The binder covered a patch of the HTH marR-type domain-containing protein from Halorientalis where nonpolar helix side chains and a loop phenylalanine lay among several acidic residues and an arginine.

Target sequence: MSDAITAFERRLLSELATEERPPAALAVALDTDLGTILETTAALQARGLLERQGFDTCRLTDRGREHLAERPA

Starting minibinder, 94 residues: SKEEIIEFFKNAGEENPEEHLLKVVKFLKKESGIPEKEVKRAEKLLRRIAKGDAKKIAKYVKENVKELESAKEVFEELLSLLEEAEEVKEAKKQ

Computed backbone of the complex, before any changes:
């Protein structure tokens, strides 16, 4: 199964657990650049773990929330 | 047209993403009634953007342009991404 996510991807999904966020907010929160967020969110969207509302904001899917719950701290 | 926009992105390669995006902005200005103020803003942001961000923005728009309905929408999304890159850059200067 290709269900595993990287630590960085997990941090990104965690930022979306409380509310939707635009890519710029994710870049600031994760201390990275916009380009990295664009690549990472595209990969996560392709796997069905988050959705983009056009080019504006990102939100978790139910599947994304399940992945976060599977790896408790 | 969208086909012409897609062709611009195909010919970009990855060598000079800022220059390619500038050509796209100028082409979109000709194809639609985009306000001059917005065109100048996009050009200003393109001169400030890091090459890595410019490359990834160009790739992202290229891969998603089929979902957009018009040249104006392509420009608006491009400008939005450029503004976001500027926001991140400014936030990191603190």
């Amino acid at each position: 199964m290709s269900d595993a996510i990287t630590a960085f991807e997990r941090r990104l999904l965690s930022e979306l657990a409380t509310e939707e966020r635009p890519p710029a907010a994710l870049a600031v929160a994760l201390d990275t650049d916009l380009g990295t967020i664009l690549e990472t969110t595209a990969a996560l969207q392709a796997r069905g773990l988050l959705e983009r509302q056009g080019f504006d904001t990102c939100r978790l899917t139910d599947r994304g929330r399940e992945h976060l719950a599977e790896r408790p701290a | 047209s969208k086909e012409e926009i897609i062709e611009f992105f195909k010919n970009a390669g990855e060598e000079n993403p800022e220059e390619h995006l500038l050509k796209v902005v100028k082409f979109l200005k000709k194809e639609s009634g985009i306000p001059e103020k917005e065109v100048k803003r996009a050009e200003k942001l393109l001169r400030r953007i890091a090459k890595g961000d410019a490359k990834k923005i160009a790739k992202y728009v290229k891969e998603n342009v089929k979902e957009l309905e018009s040249a104006k929408e392509v420009f608006e999304e491009l400008l939005s991404l450029l503004e976001e890159a500027e926001e991140v850059k400014e936030a990191k200067k603190q």

Every structure and binding verdict here was predicted by modelling, not measured.

The starting binder met this patch with its fourth and fifth helices. From helix 4, Asp53, Lys56 and Tyr60 reached target Gly35, Glu39 and Arg52, respectively. From helix 5, Leu81, Ala85, Val88 and Ala91 covered the target's Leu38, Leu34, Ala24, Ala27 and Val28. Each step applied one or more swaps to the parent, the best design up to that point, and was compared with it.

E77M+K92R was a predicted gain for binding and became the parent. Binder Met77 kept the contact with target Phe55 while removing a negative charge near target Asp56. Arg92 retained the lysine's hold on target Thr32 and added a backbone hydrogen bond and a salt bridge to Asp31. Both swaps plausibly suited this acidic surface, but neither was tested alone.

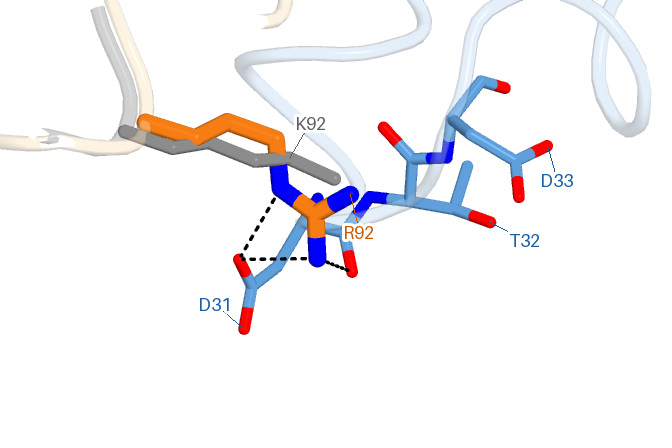
K92R beside target Asp31, Thr32 and Asp33, with the old side chain gray, the new one orange and target residues blue. Dashes in these pictures mark polar contacts in a single prediction; the text follows the consensus of the predictions, so the two can differ.

The next step tried L81G; modelled binding dropped steeply. Binder Leu81 had rested against target Leu38, and with glycine there the binder could not be placed reliably. Lost nonpolar contact, or glycine's tendency to loosen a helix, may have been too costly in this parent.

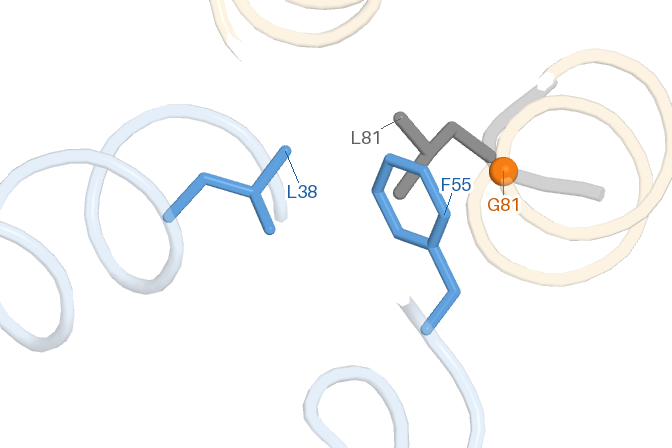
L81G with target Leu38 and Phe55.

The Y60V variant was compared with the parent, and its predicted binding was judged worse. The binder's valine still touched target Leu38 but gave up the tyrosine's packing and hydrogen bond with Arg52. A new contact between binder Lys56 and target Glu39 apparently did not make up the difference.

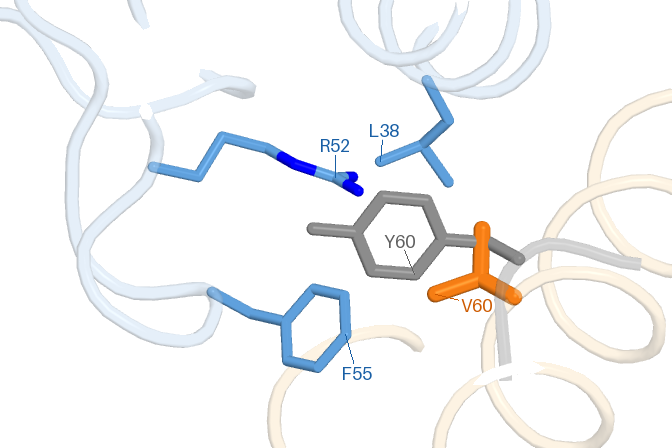
Y60V with target Leu38, Arg52 and Phe55.

The model said S80K+L81G+V88A greatly weakened the interface. Binder Ser80 had had no steady partner, whereas Leu81 had covered target Leu38 and Val88 had met Ala24 and Ala27. No dependable complex emerged. L81G had already done as much alone, so this step revealed little about its companions.

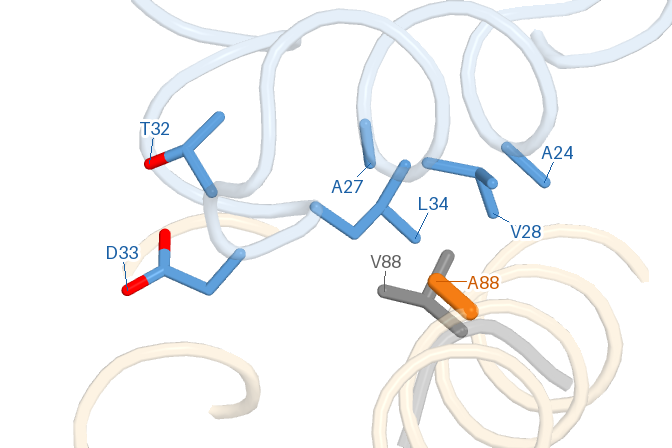
V88A among target Ala24, Ala27, Val28 and Leu34.

With V88K in place, predicted binding fell sharply, and the binder's position became uncertain. Its valine had sat against target Ala24 and Ala27, whose methyl groups offered nothing to pair with a charge. Lysine was probably too long or too polar for that spot.

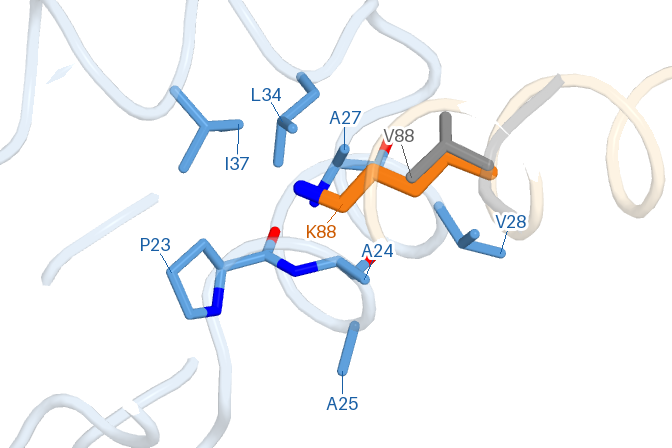
V88K laid onto the parent's pose, near target Ala24, Ala27, Val28 and Leu34.

L81M was a large loss for computed binding. Although methionine kept binder position 81 nonpolar, no convincing arrangement on the target remained. The branched shape of leucine may have fitted target Leu38 better than a flexible, unbranched chain, but there were no new contacts to confirm this.

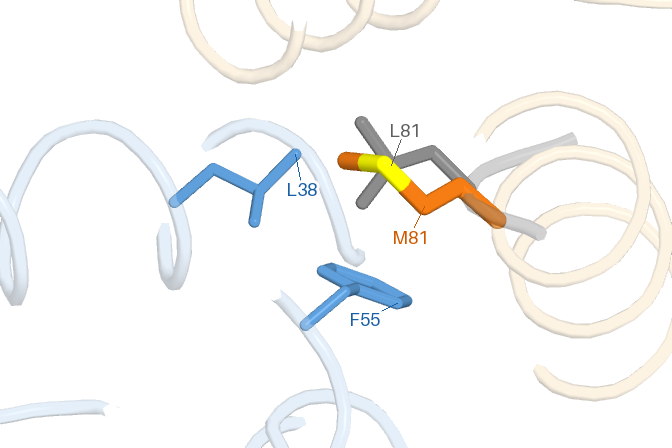
L81M beside target Leu38 and Phe55.

The next step tried K56Q+S80K+L81G; binding rose in the model, and all three swaps were carried forward. Binder Gln56 gave up the lysine's salt bridge to target Glu39 and lay against Gly35, Leu38 and Glu39. Lys80 reached target Phe55, while Gly81 only grazed Leu34 and Phe55.

Other contacts shifted too. Binder Tyr60 lost target Leu38 and its hydrogen bond to Arg52 but met Gly54, and binder Glu84 left Leu34. Binder Val88 gained target Val28, and Arg92 added a salt bridge to Asp33. Since S80K+L81G had fared badly alongside V88A, one reading was that Gln56 made the glycine tolerable by taking over Leu38, though K56Q was never tested alone.

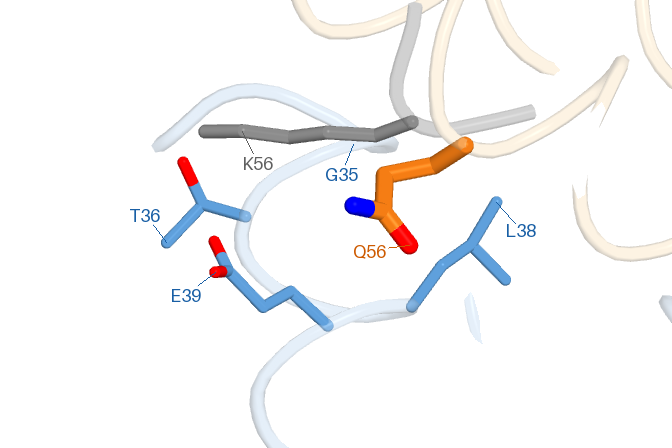
K56Q with target Gly35, Thr36, Leu38 and Glu39.

The Q56E+Y60D+R92K variant was set against this new parent, and its predicted binding was far worse, with no trustworthy placement. The swaps put an acid where the binder had met target Glu39, another where it had covered Gly54 and Phe55, and removed the arginine that bridged Asp31 and Asp33. Charge repulsion was a likely contributor, but the effects could not be separated.

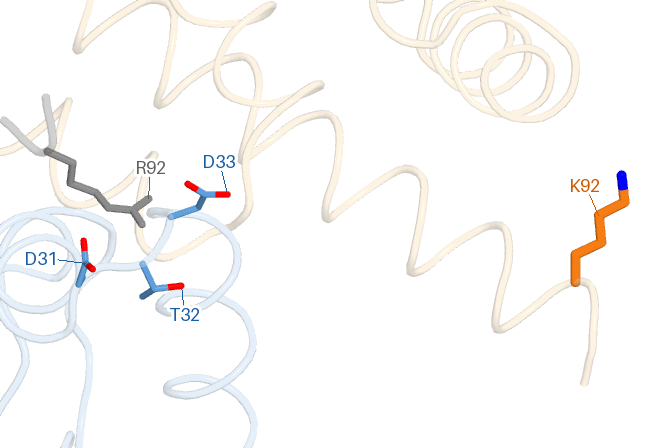
R92K laid onto the parent's pose, beside target Asp31, Thr32 and Asp33.

The model said D53E weakened the interface. The binder's longer acid remained close to the like charge of target Asp33, and its backbone hydrogen bond moved from Gly35 to Leu34, though it still touched Gly35. Binder Val88 lost target Val28, and Arg92 lost its salt bridge to Asp33, suggesting that the extra length disturbed the fit farther along.

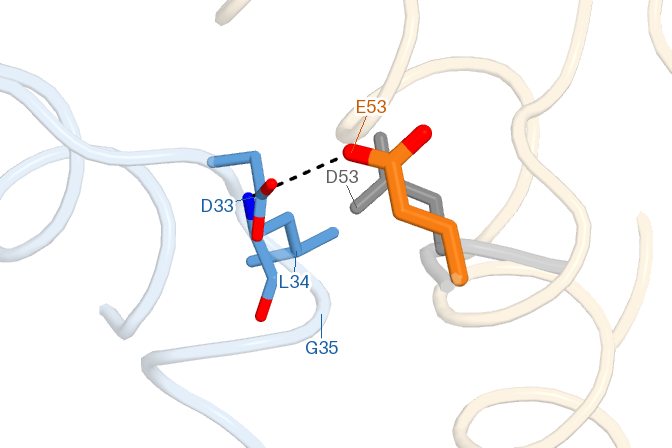
D53E with target Asp33, Leu34 and Gly35.

With Y60V in place on the current parent, predicted binding rose, and the swap was kept. Binder Val60 held target Gly54 and Phe55 and recovered Leu38. Nearby, binder Val61 reached Phe55, and Glu63 formed a salt bridge with target Arg52. Earlier, the same swap had cost a hydrogen bond to Arg52. By now the tyrosine had already lost that bond, so a smaller residue probably sacrificed little and let helix 4 settle closer.

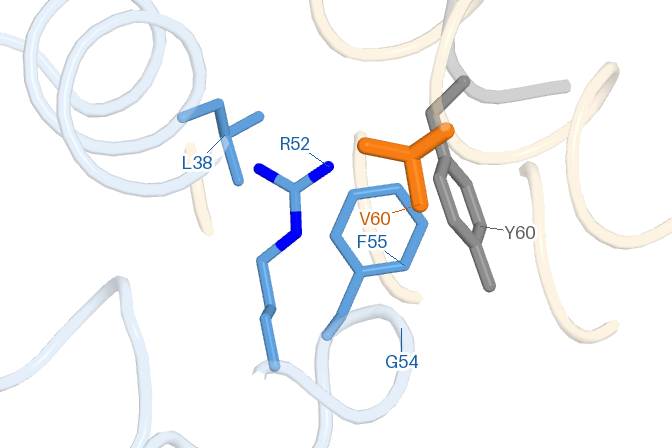
Y60V among target Leu38, Arg52, Gly54 and Phe55.

E84K was binding-neutral in the prediction and was not kept. Glutamate and lysine at this binder position both leaned on target Ala24, and neither formed a salt bridge with the target. The sign of the charge seemed to matter little there.

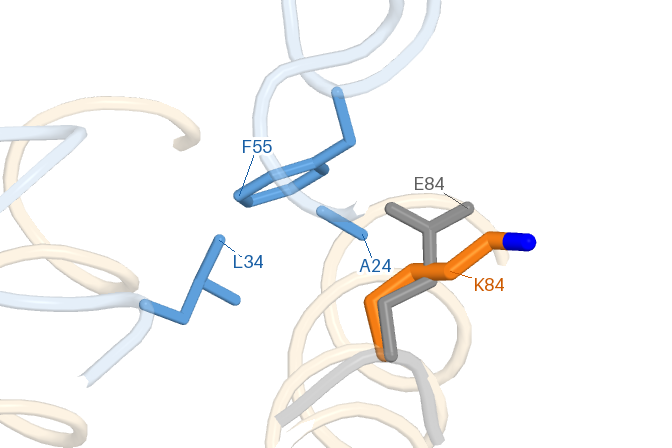
E84K near target Ala24, Leu34 and Phe55.

The next step tried I57Y+E63K+V88M; modelled binding dropped heavily, leaving no credible bound arrangement. Binder Ile57 had touched target Leu34 and Phe55, and Val88 had fitted against Ala24, Ala27 and Val28, so larger residues may have crowded both sites. Lys63 also replaced the acidic partner of target Arg52 with a positive charge. Any of these could have been responsible.

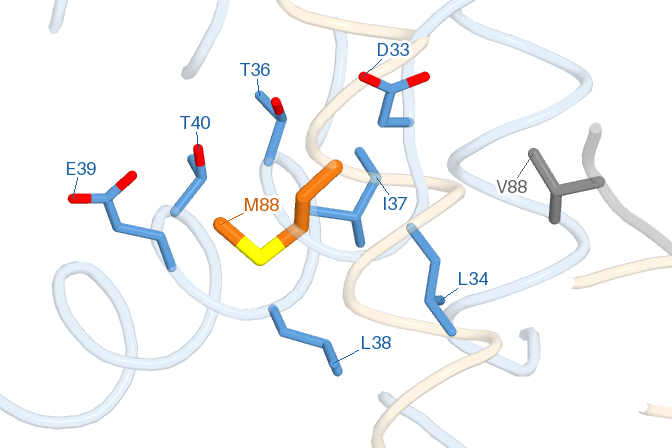
V88M laid onto the parent's pose, with target Asp33, Leu34, Ile37 and Leu38.

The E84S variant was weighed against the parent; its computed binding was judged better, and it took over. Where the binder's glutamate had rested on target Ala24, serine only brushed Ala24, Leu34 and Phe55. Those contacts did not explain the gain. Given the neutral result with lysine, shortening the side chain may have mattered more than removing its negative charge.

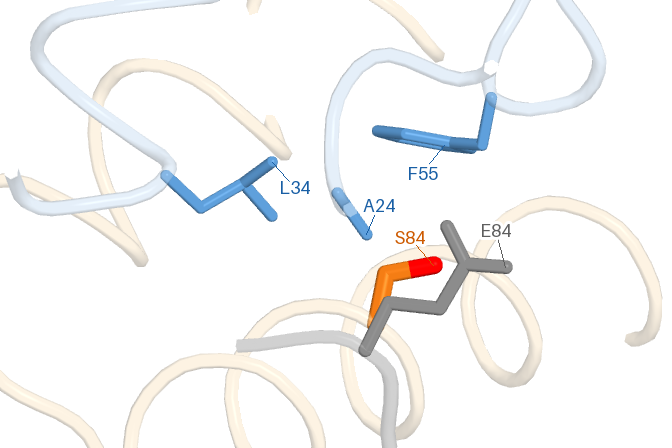
E84S near target Ala24, Leu34 and Phe55.

The model said V88A left the interface about as strong as before, and the parent kept its valine. Alanine traded packing against target Ala24 and Ala27 for glancing contact with Ala27, Val28, Thr32 and Leu34. Binder Ser84 settled onto Leu34, while Arg92 lost its hydrogen bond to the Thr32 backbone. These small changes may have cancelled out.

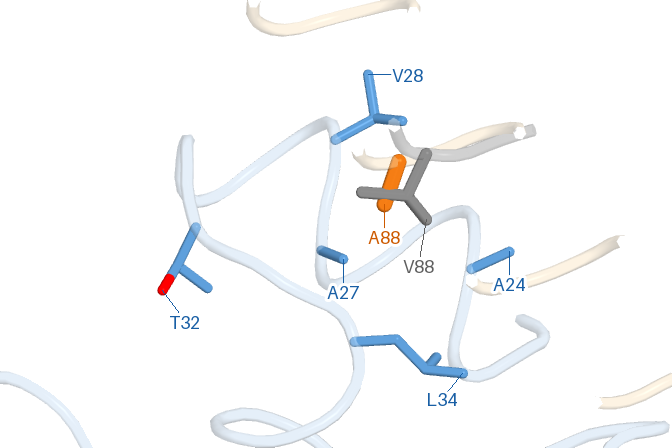
V88A with target Ala24, Ala27, Val28, Thr32 and Leu34.

With V60T+E63W+A85D in place, predicted binding fell a long way, and the complex could not be modelled with confidence. Binder Thr60 brought a hydroxyl to the site facing target Leu38 and Phe55, Trp63 removed the salt bridge to Arg52, and Asp85 put a charge where alanine had touched Leu34. Each was a plausible mismatch, but none was isolated.

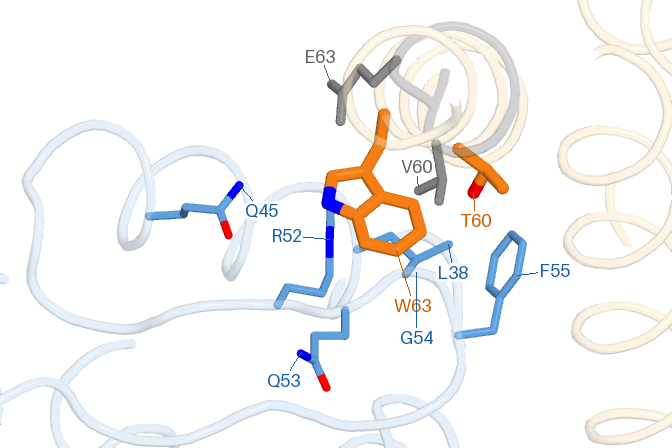
V60T+E63W laid onto the parent's pose, near target Leu38, Arg52, Gly54 and Phe55.

E4A+K10L+G13D was a gain for predicted binding and was carried forward. Binder positions 4 and 10 lay in helix 1 and position 13 in a loop, and none made lasting contact with the target before or after. The contacts offered no explanation, although an indirect effect on the binder's fold was possible.

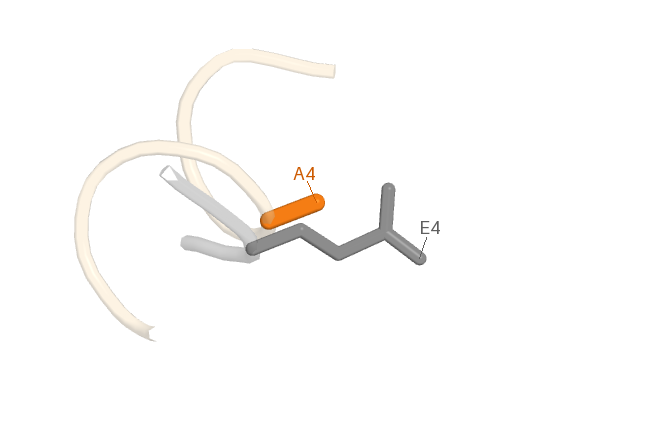
E4A, with no target residue close enough to be drawn.

The next step tried G81D; binding dropped sharply in the model. Binder Asp81 formed a salt bridge with target Arg52, while binder Leu68 gained Phe55 and Ser84 gained Leu34. However, binder Ile57 came away from both Leu34 and Phe55, and Val60 left Gly54. The new charge pair apparently came at the expense of more valuable nonpolar packing.

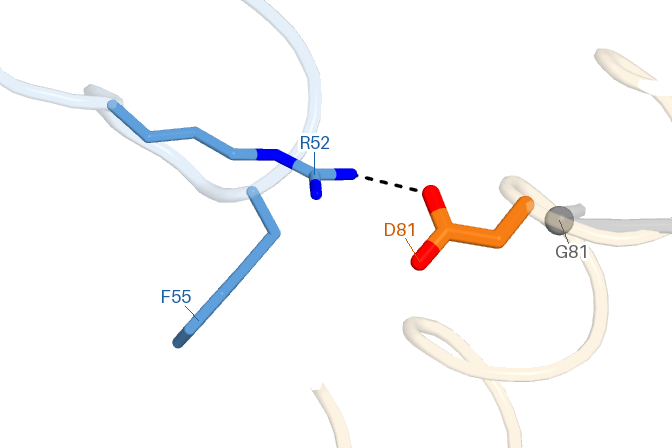
G81D with target Arg52 and Phe55.

The E63I+E87H+V88F variant was compared with the parent, and its modelled binding was judged much worse. Binder Ile63 lost the salt bridge to target Arg52, and His87 skimmed Ala24 just as the glutamate had. Phe88 left target Ala24 and spread over Ala27, Val28, Thr32 and Asp33, while binder Arg92 lost its packing against Thr32 and its hydrogen bond to the Asp31 backbone. The ring may have crowded the arginine, though the missing salt bridge could also have contributed.

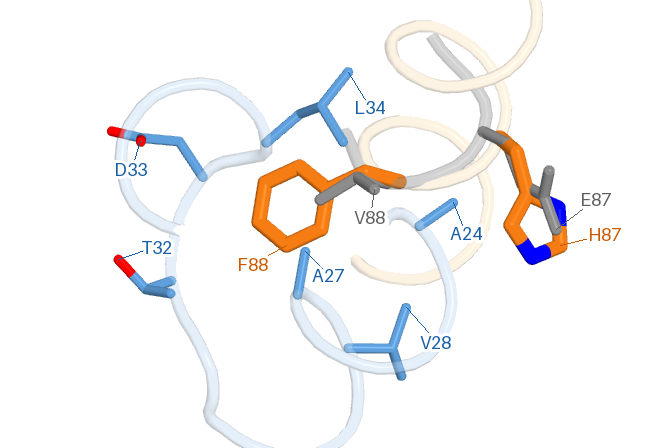
V88F+E87H among target Ala24, Ala27, Val28, Thr32 and Asp33.

The model said I57V+V60L+K80D weakened the interface. Binder Val57 kept target Phe55 but no longer reached Leu34, and Leu60 exchanged Leu38 for Arg52. Asp80 still touched Phe55, but set a negative charge near target Asp56, with which the lysine had formed a salt bridge. Thinner nonpolar cover and repulsion were both reasonable explanations.

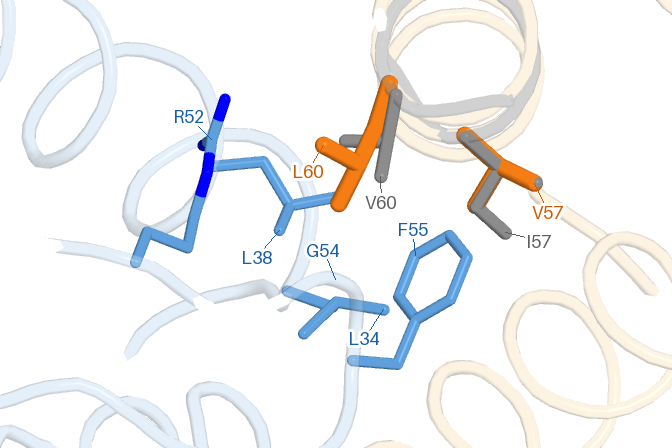
V60L+I57V with target Leu34, Leu38, Arg52, Gly54 and Phe55.

The best design carried E4A+K10L+G13D+K56Q+Y60V+E77M+S80K+L81G+E84S+K92R. Its predicted binding was far better than that of the starting binder, and its interface was modelled with confidence.

Final sequence: SKEAIIEFFLNADEENPEEHLLKVVKFLKKESGIPEKEVKRAEKLLRRIAKGDAKQIAKVVKENVKELESAKEVFEMLLKGLESAEEVKEARKQ

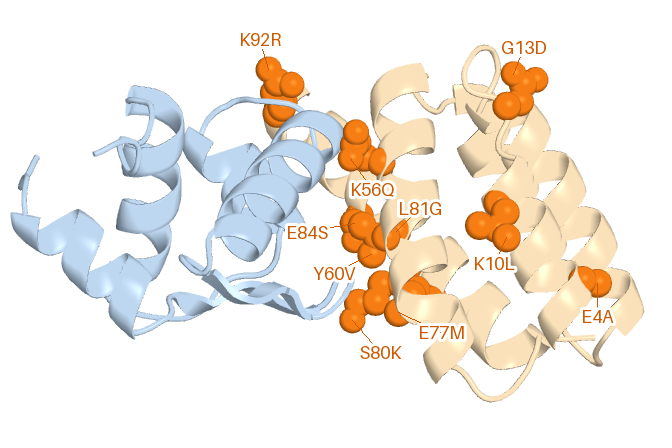
The whole final complex, with the target pale blue, the binder pale orange and side chains that differ from the start as orange spheres.

The predictions favored a binder that covered target Leu34, Leu38 and Phe55 with modestly sized nonpolar side chains: Ile57, Val60, Val61, Met77 and Ala85, with neutral Gln56 also reaching Leu38. Against the target's Ala24, Ala27 and Val28, they favored small residues, with valine or alanine at binder position 88 and alanine retained at 91. Serine did better than either long, charged residue at 84. Around this core, the preferred design paired binder Arg92 with target Asp31 and the adjoining backbone, Lys80 with Asp56, and Glu63 with Arg52, although no single swap isolated these pairs. At binder position 53, aspartate bonded to the Gly35 backbone was preferred to glutamate.

The predictions argued against lysine at binder position 88 and methionine or aspartate at 81. Less directly, combined swaps warned against bulk at 57 and 88, acids at 56, 60, 80 and 85, and giving up Glu63. Two choices depended on their surroundings: Gly81 was favored only alongside Gln56 and Lys80, and Val60 improved on tyrosine only after those three had arrived.